Researcher: The target is the DUF523 domain-containing protein from Enorma.

Target sequence: MRIAVSACLLGERCKYNGGSNLDEGLVAALAEHEVVPICPEVAGGLPTPRLRSEIHGDTVVNEHGVSVDAEFRAGARAELGRALKDGALDGAILQPRSPSCGIGSVYDGTFSGTLVPGDGVFATLLKEQGIPVYVPSEFLELTGHMTERLYFPTKRS

Starting binder: GEEEIKRMAERAANSPEALKELMKRAERGSSRTARLILKHLLKELKKKGDYRLAKKMTLKLLKIIMRKDAEARLRRNRERNQ

In silico complex, binder last:
Amino acid sequence: MRIAVSACLLGERCKYNGGSNLDEGLVAALAEHEVVPICPEVAGGLPTPRLRSEIHGDTVVNEHGVSVDAEFRAGARAELGRALKDGALDGAILQPRSPSCGIGSVYDGTFSGTLVPGDGVFATLLKEQGIPVYVPSEFLELTGHMTERLYFPTKRS
Amino acid sequence: GEEEIKRMAERAANSPEALKELMKRAERGSSRTARLILKHLLKELKKKGDYRLAKKMTLKLLKIIMRKDAEARLRRNRERNQ
């Protein structure tokens, strides 16, 4: 299958603070699939590192109250277009709570750690395209945590 | 129901013909049905120690589940646009 994945989950240092969210279990679970790394914020021209951003109402704003909505939306469209160029996506695995990639829950735009129902800008575009979206824990549950034992069968029995 | 799927998975772990029928059930059913099939078939194959078949069937069922999720998403999108 062909699966879009938030690049920070694959160890790419593209978070706002220059870090990653490397998920080694997820990387192992993806070994049998074609992975399309995505980072809509970088694709939208935002630097690494950068100010934190949250969705306030319908607009993405940074910690200084400046709109970065145009960058988020342009980056989301560009990453979707790039990801679809070489074929359809069977699904996506996205970084939770991100203003680009969050599914079901996002920060409320007050920079206070408060969560509200909602989706990130890129997650919304994927849903509009009919592409199924998952958080890492959801995808790992589907695979039944098999990668540790079934990916490398026990040699002695 | 889930109990029926559980019994089918138990048989499928021990019979290629029963496995073929279980996979037809996964293809005809909902994403939820395919998830239940994956859950119970994987459990039975692990108990039997058939890890190679467990891996193979997990990849097949995951493809079915994700395709069905995509179909359900597209149906919801069409309903919203009406």

All structures and binding outcomes here are computed, and none has been measured.

What does the first step, L59Y in the binder, do?

Modeller: It makes a poorer predicted binder. L59, on the binder's fourth helix, rests against E32 in a target loop. With tyrosine, the complex has no reliable placement. A broad, rigid ring may be awkward beside that loop. The starting binder remains the working design.

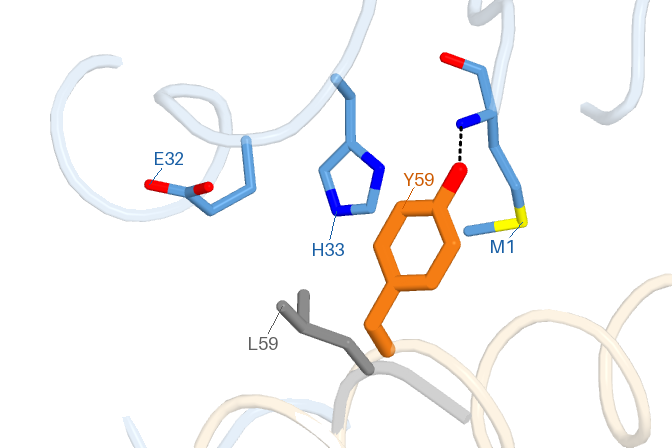
L59Y near target M1, E32 and H33, with the old side chain gray, the new one orange and target residues blue. Throughout, dashed lines are the polar contacts of just the one model drawn; the discussion ignores those that don't recur across predictions.

Researcher: What about K55R with L62M, on the same helix?

Modeller: That is also a poorer predicted binder, so both swaps are dropped. K55 forms a salt bridge with target E32 and touches L150, while L62 nestles against the target's hydrophobic M1, F139 and L142. The swaps preserve charge and hydrophobicity respectively, yet the binding arrangement becomes uncertain. Shape may matter, though I can't say at which position.

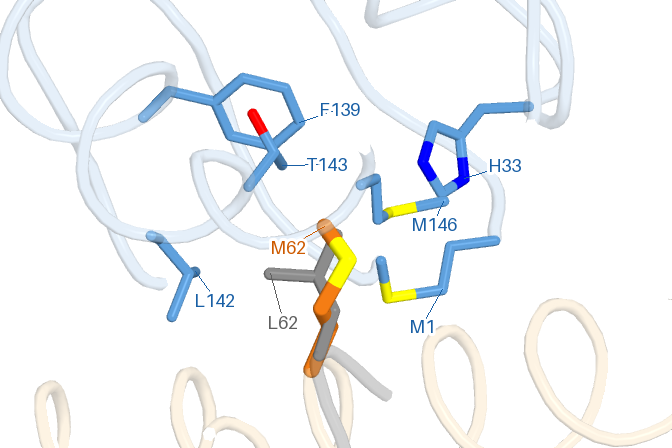
L62M among target M1, H33, F139, L142 and T143.

Researcher: And Y51M together with K63R?

Modeller: The pair gives a better predicted binder and becomes the working design. Y51, on the fourth helix, only grazes target L150, and methionine there has no consistent partner. R63 lies against target M1, as the lysine did. These contacts don't explain the gain, and neither swap can take the credit alone.

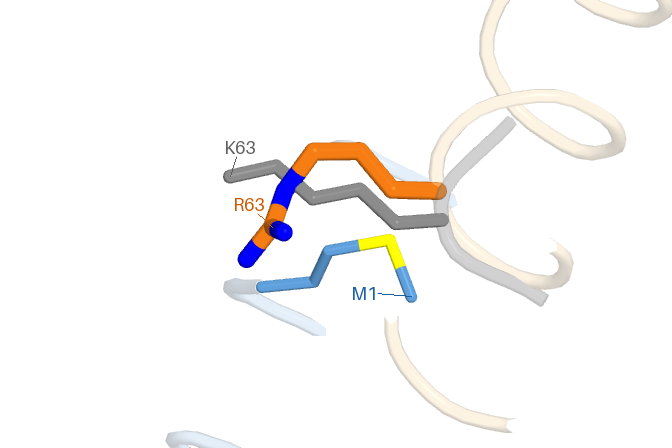
K63R beside target M1.

Researcher: How do L62H and D69E fare?

Modeller: The result is a far poorer predicted binder, and we discard it. Histidine puts a polar ring where leucine met the target's hydrophobic patch. Binder D69 touches target P132 and hydrogen-bonds to Y134, and glutamate's extra carbon could misalign that bond. Both explanations are guesses, since the variant has no dependable pose.

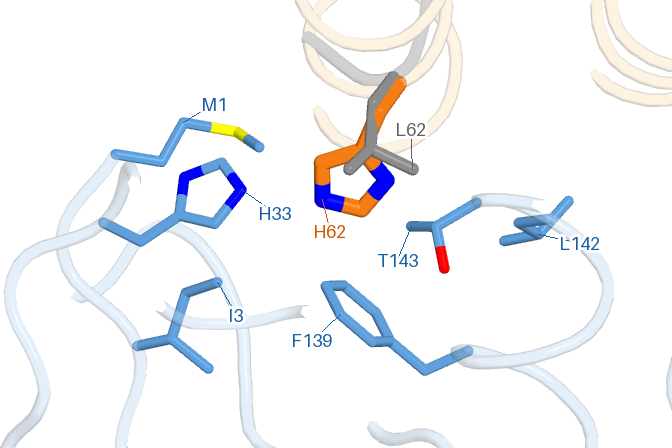
L62H overlaid on the earlier design's pose, near target M1, H33, F139 and L142.

Researcher: What happens with L59N alone?

Modeller: It is a comparable predicted binder, so the working design keeps leucine. The small, polar asparagine merely brushes target E32 and H33. Leucine's contact with E32 therefore seems dispensable, and tyrosine's trouble more likely came from the ring it added.

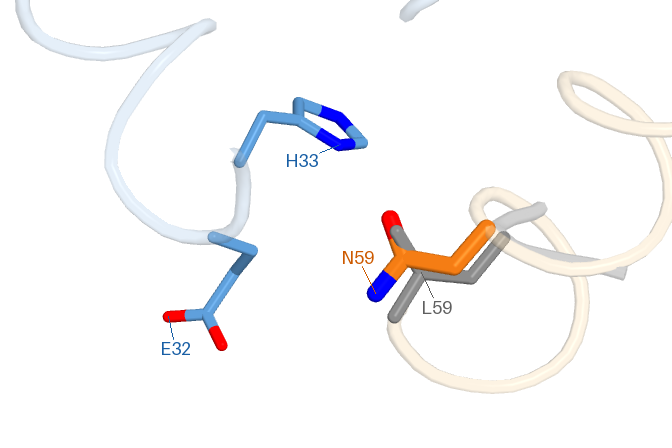
L59N next to target E32 and H33.

Researcher: Suppose we combine L62V and R63N.

Modeller: We get a far poorer predicted binder and keep neither. Both binder residues touched target M1, with L62 also reaching F139 and L142. Their replacements are shorter and may fall short of that surface, but the modelled complex is too uncertain to show it.

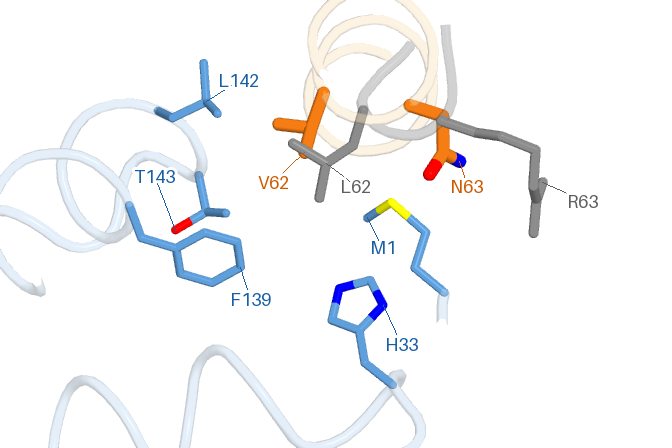
L62V and R63N around target M1, F139 and L142.

Researcher: Further along that helix, what do D69L and R73W do?

Modeller: They make a far poorer predicted binder, which is set aside. Leucine cannot reproduce D69's hydrogen bond to target Y134. R73 lies along target K127 and G130, and tryptophan removes its positive charge from beside K127 but brings a bulky ring system. The lost bond or the added bulk could be responsible, and no trustworthy pose emerges.

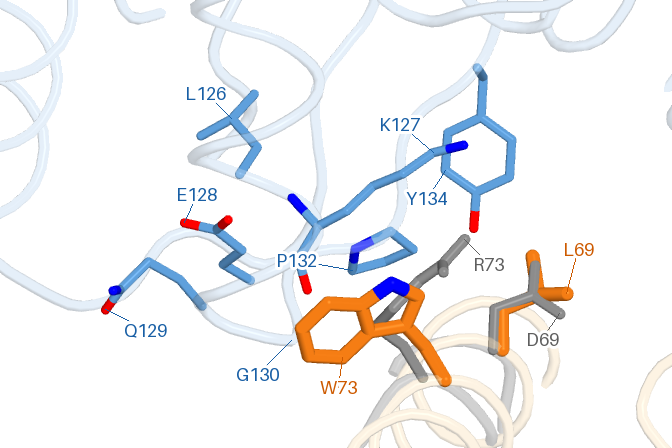
D69L and R73W overlaid on the earlier design's pose, near target K127, G130, P132 and Y134.

Researcher: What about R35N with L62P?

Modeller: A far poorer predicted binder results, without a settled placement, and the working design stands. R35, on the binder's third helix, makes a salt bridge with target E138 and leans on L142. Asparagine lacks both its charge and its reach. Proline removes leucine's hydrophobic bulk and tends to break helices, so either swap could do harm.

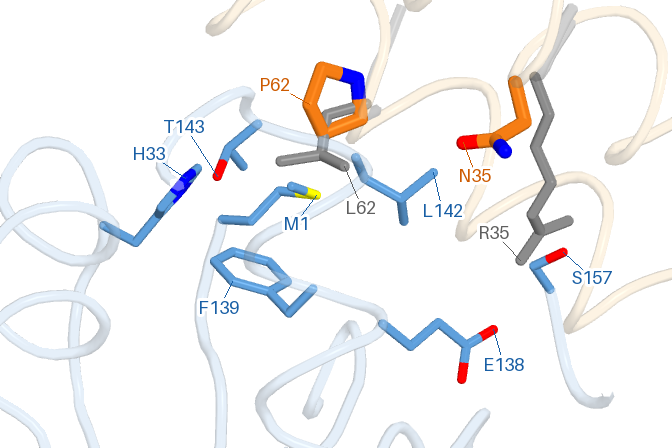
R35N and L62P overlaid on the earlier design's pose, near target E138, F139 and L142.

Researcher: And M66F by itself?

Modeller: That is a better predicted binder, and it becomes the working design. M66, on the fourth helix, touches target M1, I3 and Y134. Phenylalanine retains these and also reaches D90, G91 and F139, although binder L62 loses touch with M1. The ring probably fills this largely hydrophobic hollow more completely, with aromatic neighbours that suit it.

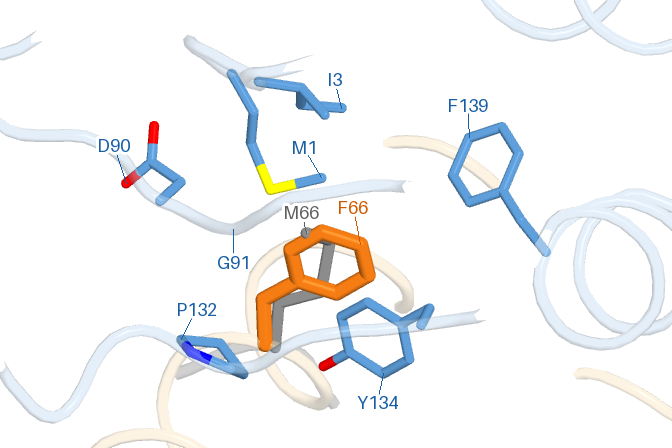
M66F among target M1, I3, D90, G91, Y134 and F139.

Researcher: What if that position then takes F66R?

Modeller: The design is a far poorer predicted binder, so phenylalanine stays. The ring's contacts give way to an uncertain arrangement. Although the target's acidic D90 is nearby, arginine would carry a charge in among M1, I3 and F139. Both methionine and phenylalanine are tolerated, which suggests that the site needs a nonpolar occupant.

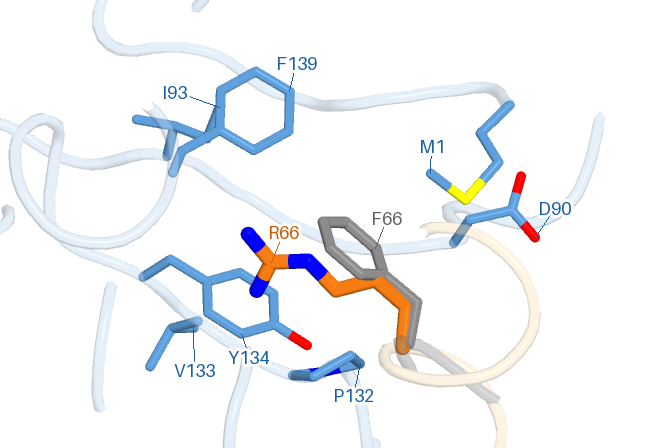
F66R overlaid on the earlier design's pose, near target M1, D90, Y134 and F139.

Researcher: How do L62E and N77R turn out?

Modeller: Together they give a far poorer predicted binder and are dropped. Glutamate trades leucine's contacts with target F139 and L142 for a hydrogen bond to H33. Binder N77 bonds to the backbone of target K127 and E128, whereas arginine engages only E128. Binder K46 also loses its bond to target G144, F66 its contact with D90, and L74 its contact with G130. The new polar bond apparently cannot offset these losses.

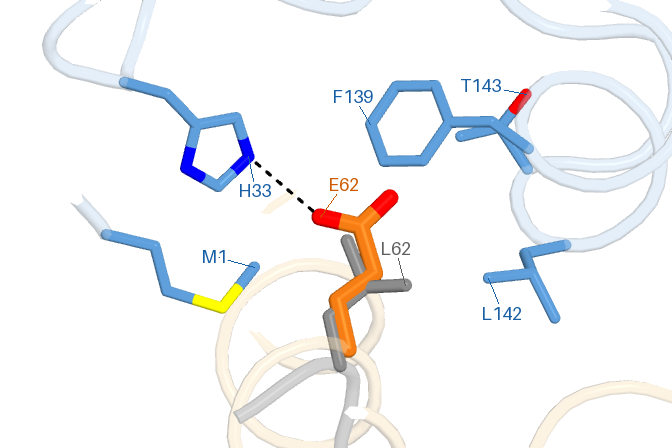
L62E near target H33, F139 and L142.

Researcher: What about L38F with L62I?

Modeller: This too is a far poorer predicted binder, and we leave it behind. L38, on the third helix, shares target L142 with binder L62. Phenylalanine is larger, and isoleucine branches closer to the backbone, so either might disturb their fit. With no credible pose, I can only infer that hydrophobicity alone is not enough here.

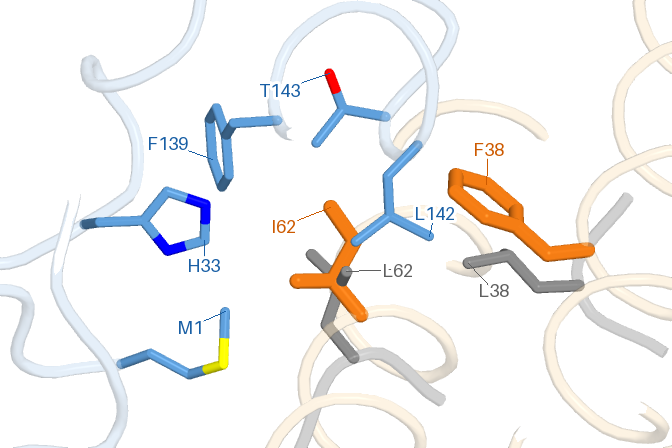
L38F and L62I near target F139, L142 and T143.

Researcher: What does N77V do alone?

Modeller: It yields a poorer predicted binder, so asparagine stays. Valine touches target E128, but its side chain cannot make asparagine's hydrogen bonds to the backbone of K127 and E128. Those bonds, near the end of a target helix, probably contribute more than a small nonpolar contact does.

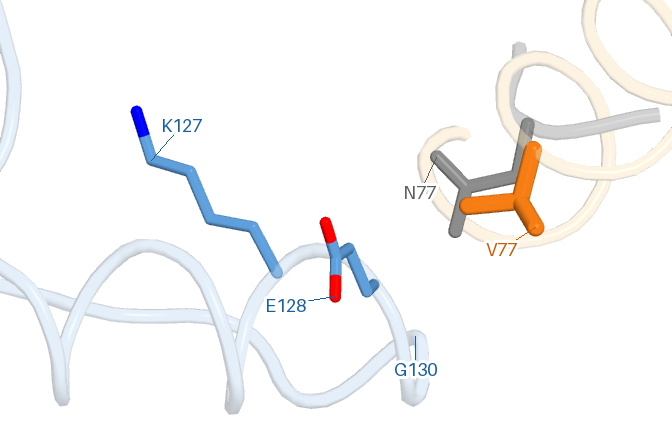
N77V beside target K127, E128 and G130.

Researcher: And K55F with L59R?

Modeller: The variant is about as good a predicted binder, and the working design is unchanged. F55 gives up the salt bridge to target E32 and settles against M146, T147, E148, Y151 and F152, while R59 takes over that bridge. Binder M51 and R52 also pick up target Y151 and F152, respectively. One swap may compensate for the other, but the broader contact brings no clear gain.

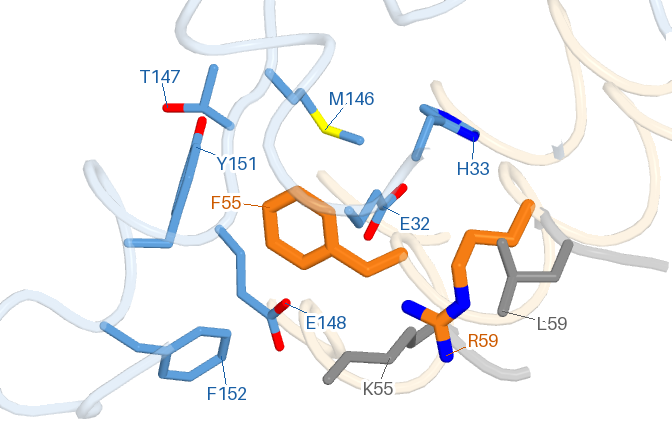
K55F and L59R with target E32, M146, Y151 and F152.

Researcher: What comes of T58Q with N77H?

Modeller: It is a far poorer predicted binder and isn't kept. Glutamine preserves T58's contact with target T143 and adds a bond to its backbone, but H77 has no steady partner. Elsewhere, binder R63 gains a salt bridge to target D90, L62 touches M1, and F66 touches P132. Meanwhile binder K46, L59 and R73 lose target G144, E32 and G130, respectively. The binder seems to shift, sacrificing backbone bonds at both ends of the interface.

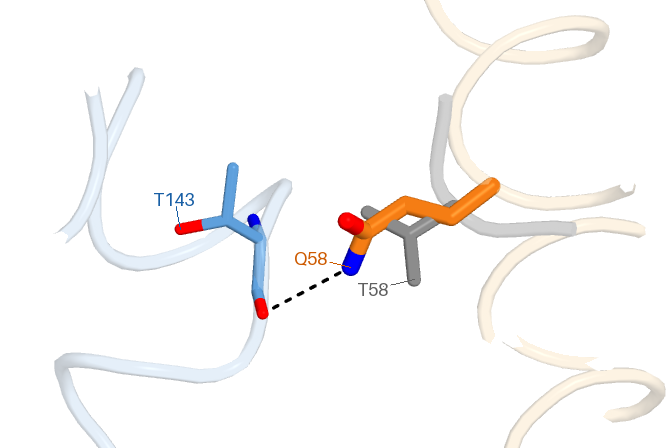
T58Q beside target T143.

Researcher: What about K55Y alone?

Modeller: That makes a far poorer predicted binder, with no reliable placement, so lysine remains. Tyrosine cannot form the salt bridge to target E32. Phenylalanine was tolerated here when R59 supplied that bridge, which suggests that E32 needs a positive partner. Tyrosine's hydroxyl could also be at fault.

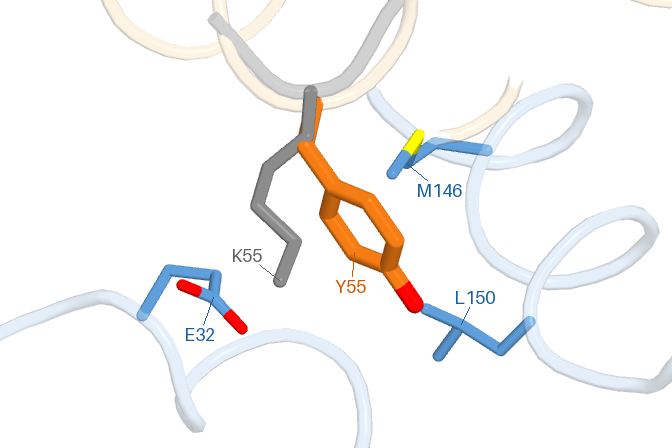
K55Y near target E32, M146 and L150.

Researcher: How does the design respond to K46Y and D69W?

Modeller: It becomes a far poorer predicted binder, and both are discarded. K46, on the third helix, hydrogen-bonds to the backbone of target G144, and D69 bonds to target Y134. Large aromatic rings may disrupt both links, though the pose is too doubtful to tell which swap matters more.

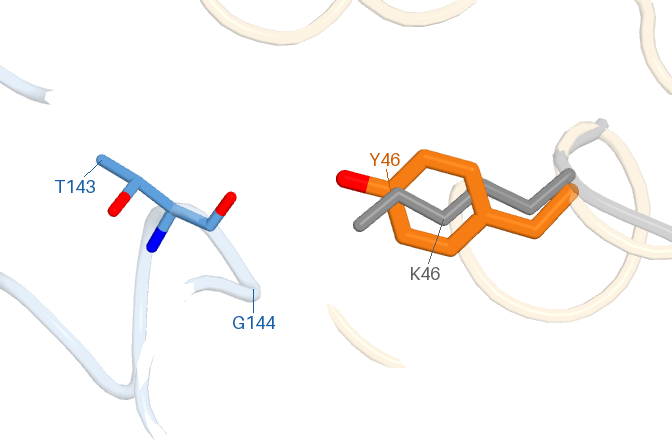
K46Y overlaid on the earlier design's pose, near target T143 and G144.

Researcher: And K46R with L59N?

Modeller: This is a better predicted binder, and both swaps enter the working design. Lysine bonded only to target G144, while arginine bonds to the backbone of both T143 and G144 and rests against G144. N59 trades leucine's contact for a light touch on target E32 and H33, and binder L62 regains M1. Since L59N alone made little difference earlier, arginine is the likelier contributor. Its guanidinium group suits the backbone carbonyls exposed where a helix ends.

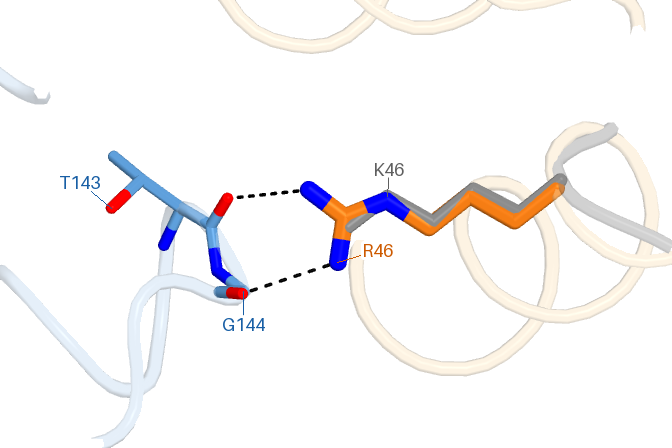
K46R beside target T143 and G144.

Researcher: What do R73L and N77E do?

Modeller: They leave it an essentially equal predicted binder, so neither is adopted. Leucine removes the like-charge pairing with target K127, keeps contact with K127 and G130, and adds I131 and P132. E77 touches target E128 but loses asparagine's backbone bonds. A gain at 73 may cancel a loss at 77, though this step cannot separate them.

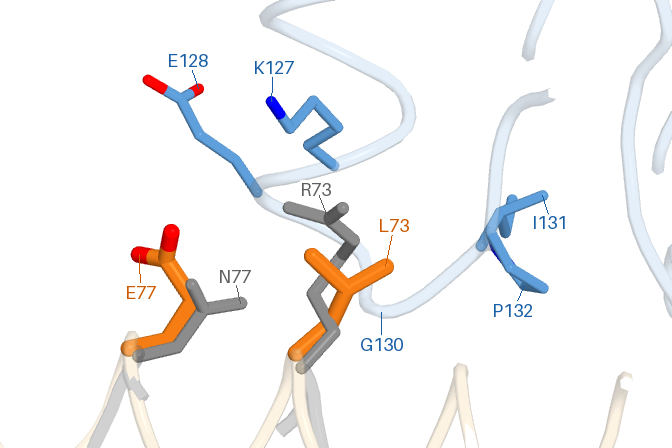
R73L and N77E near target K127, E128, G130, I131 and P132.

Researcher: Which design comes out best overall, and what does this target want?

Modeller: The best carries K46R, Y51M, L59N, K63R and M66F. It is a far better predicted binder than the start, with a confidently modelled interface.

Final binder: GEEEIKRMAERAANSPEALKELMKRAERGSSRTARLILKHLLKELRKKGDMRLAKKMTNKLLRIIFRKDAEARLRRNRERNQ

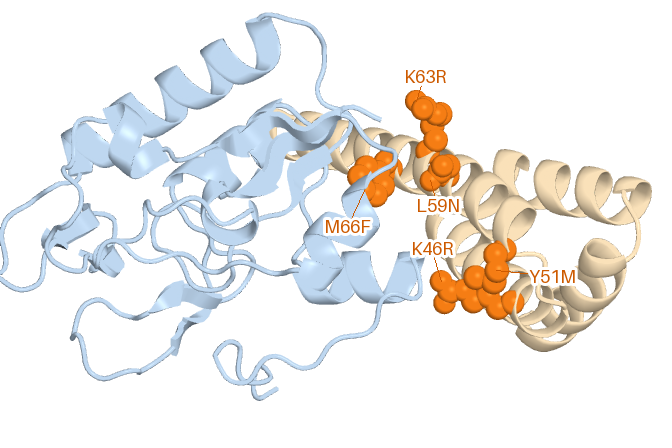
The whole final complex, with the target pale blue, the binder pale orange and the side chains that differ from the start as orange spheres.

Modeller: The predictions favor a hydrophobic centre on the binder's fourth helix. Position 66 does best with phenylalanine against target M1, I3, Y134 and F139. Leucine appears to suit position 62, beside target F139 and L142, with binder L38 alongside. Every variant that replaced L62 was a poorer predicted binder, although each carried a second swap.

Around that centre, the predictions favor well-placed polar groups: arginine at 46 for the backbone of target T143 and G144, asparagine at 77 for the backbone of K127 and E128, and a positive partner for E32, such as lysine at 55. Binder D69's bond to target Y134 and R35's salt bridge to E138 also look worth keeping, though neither residue was changed alone. Position 59 needs little contact and accepts a small polar residue.

The predictions argue against charge in the hydrophobic centre, tyrosine at 55 or 59, and giving up backbone hydrogen bonds simply to touch more of the target.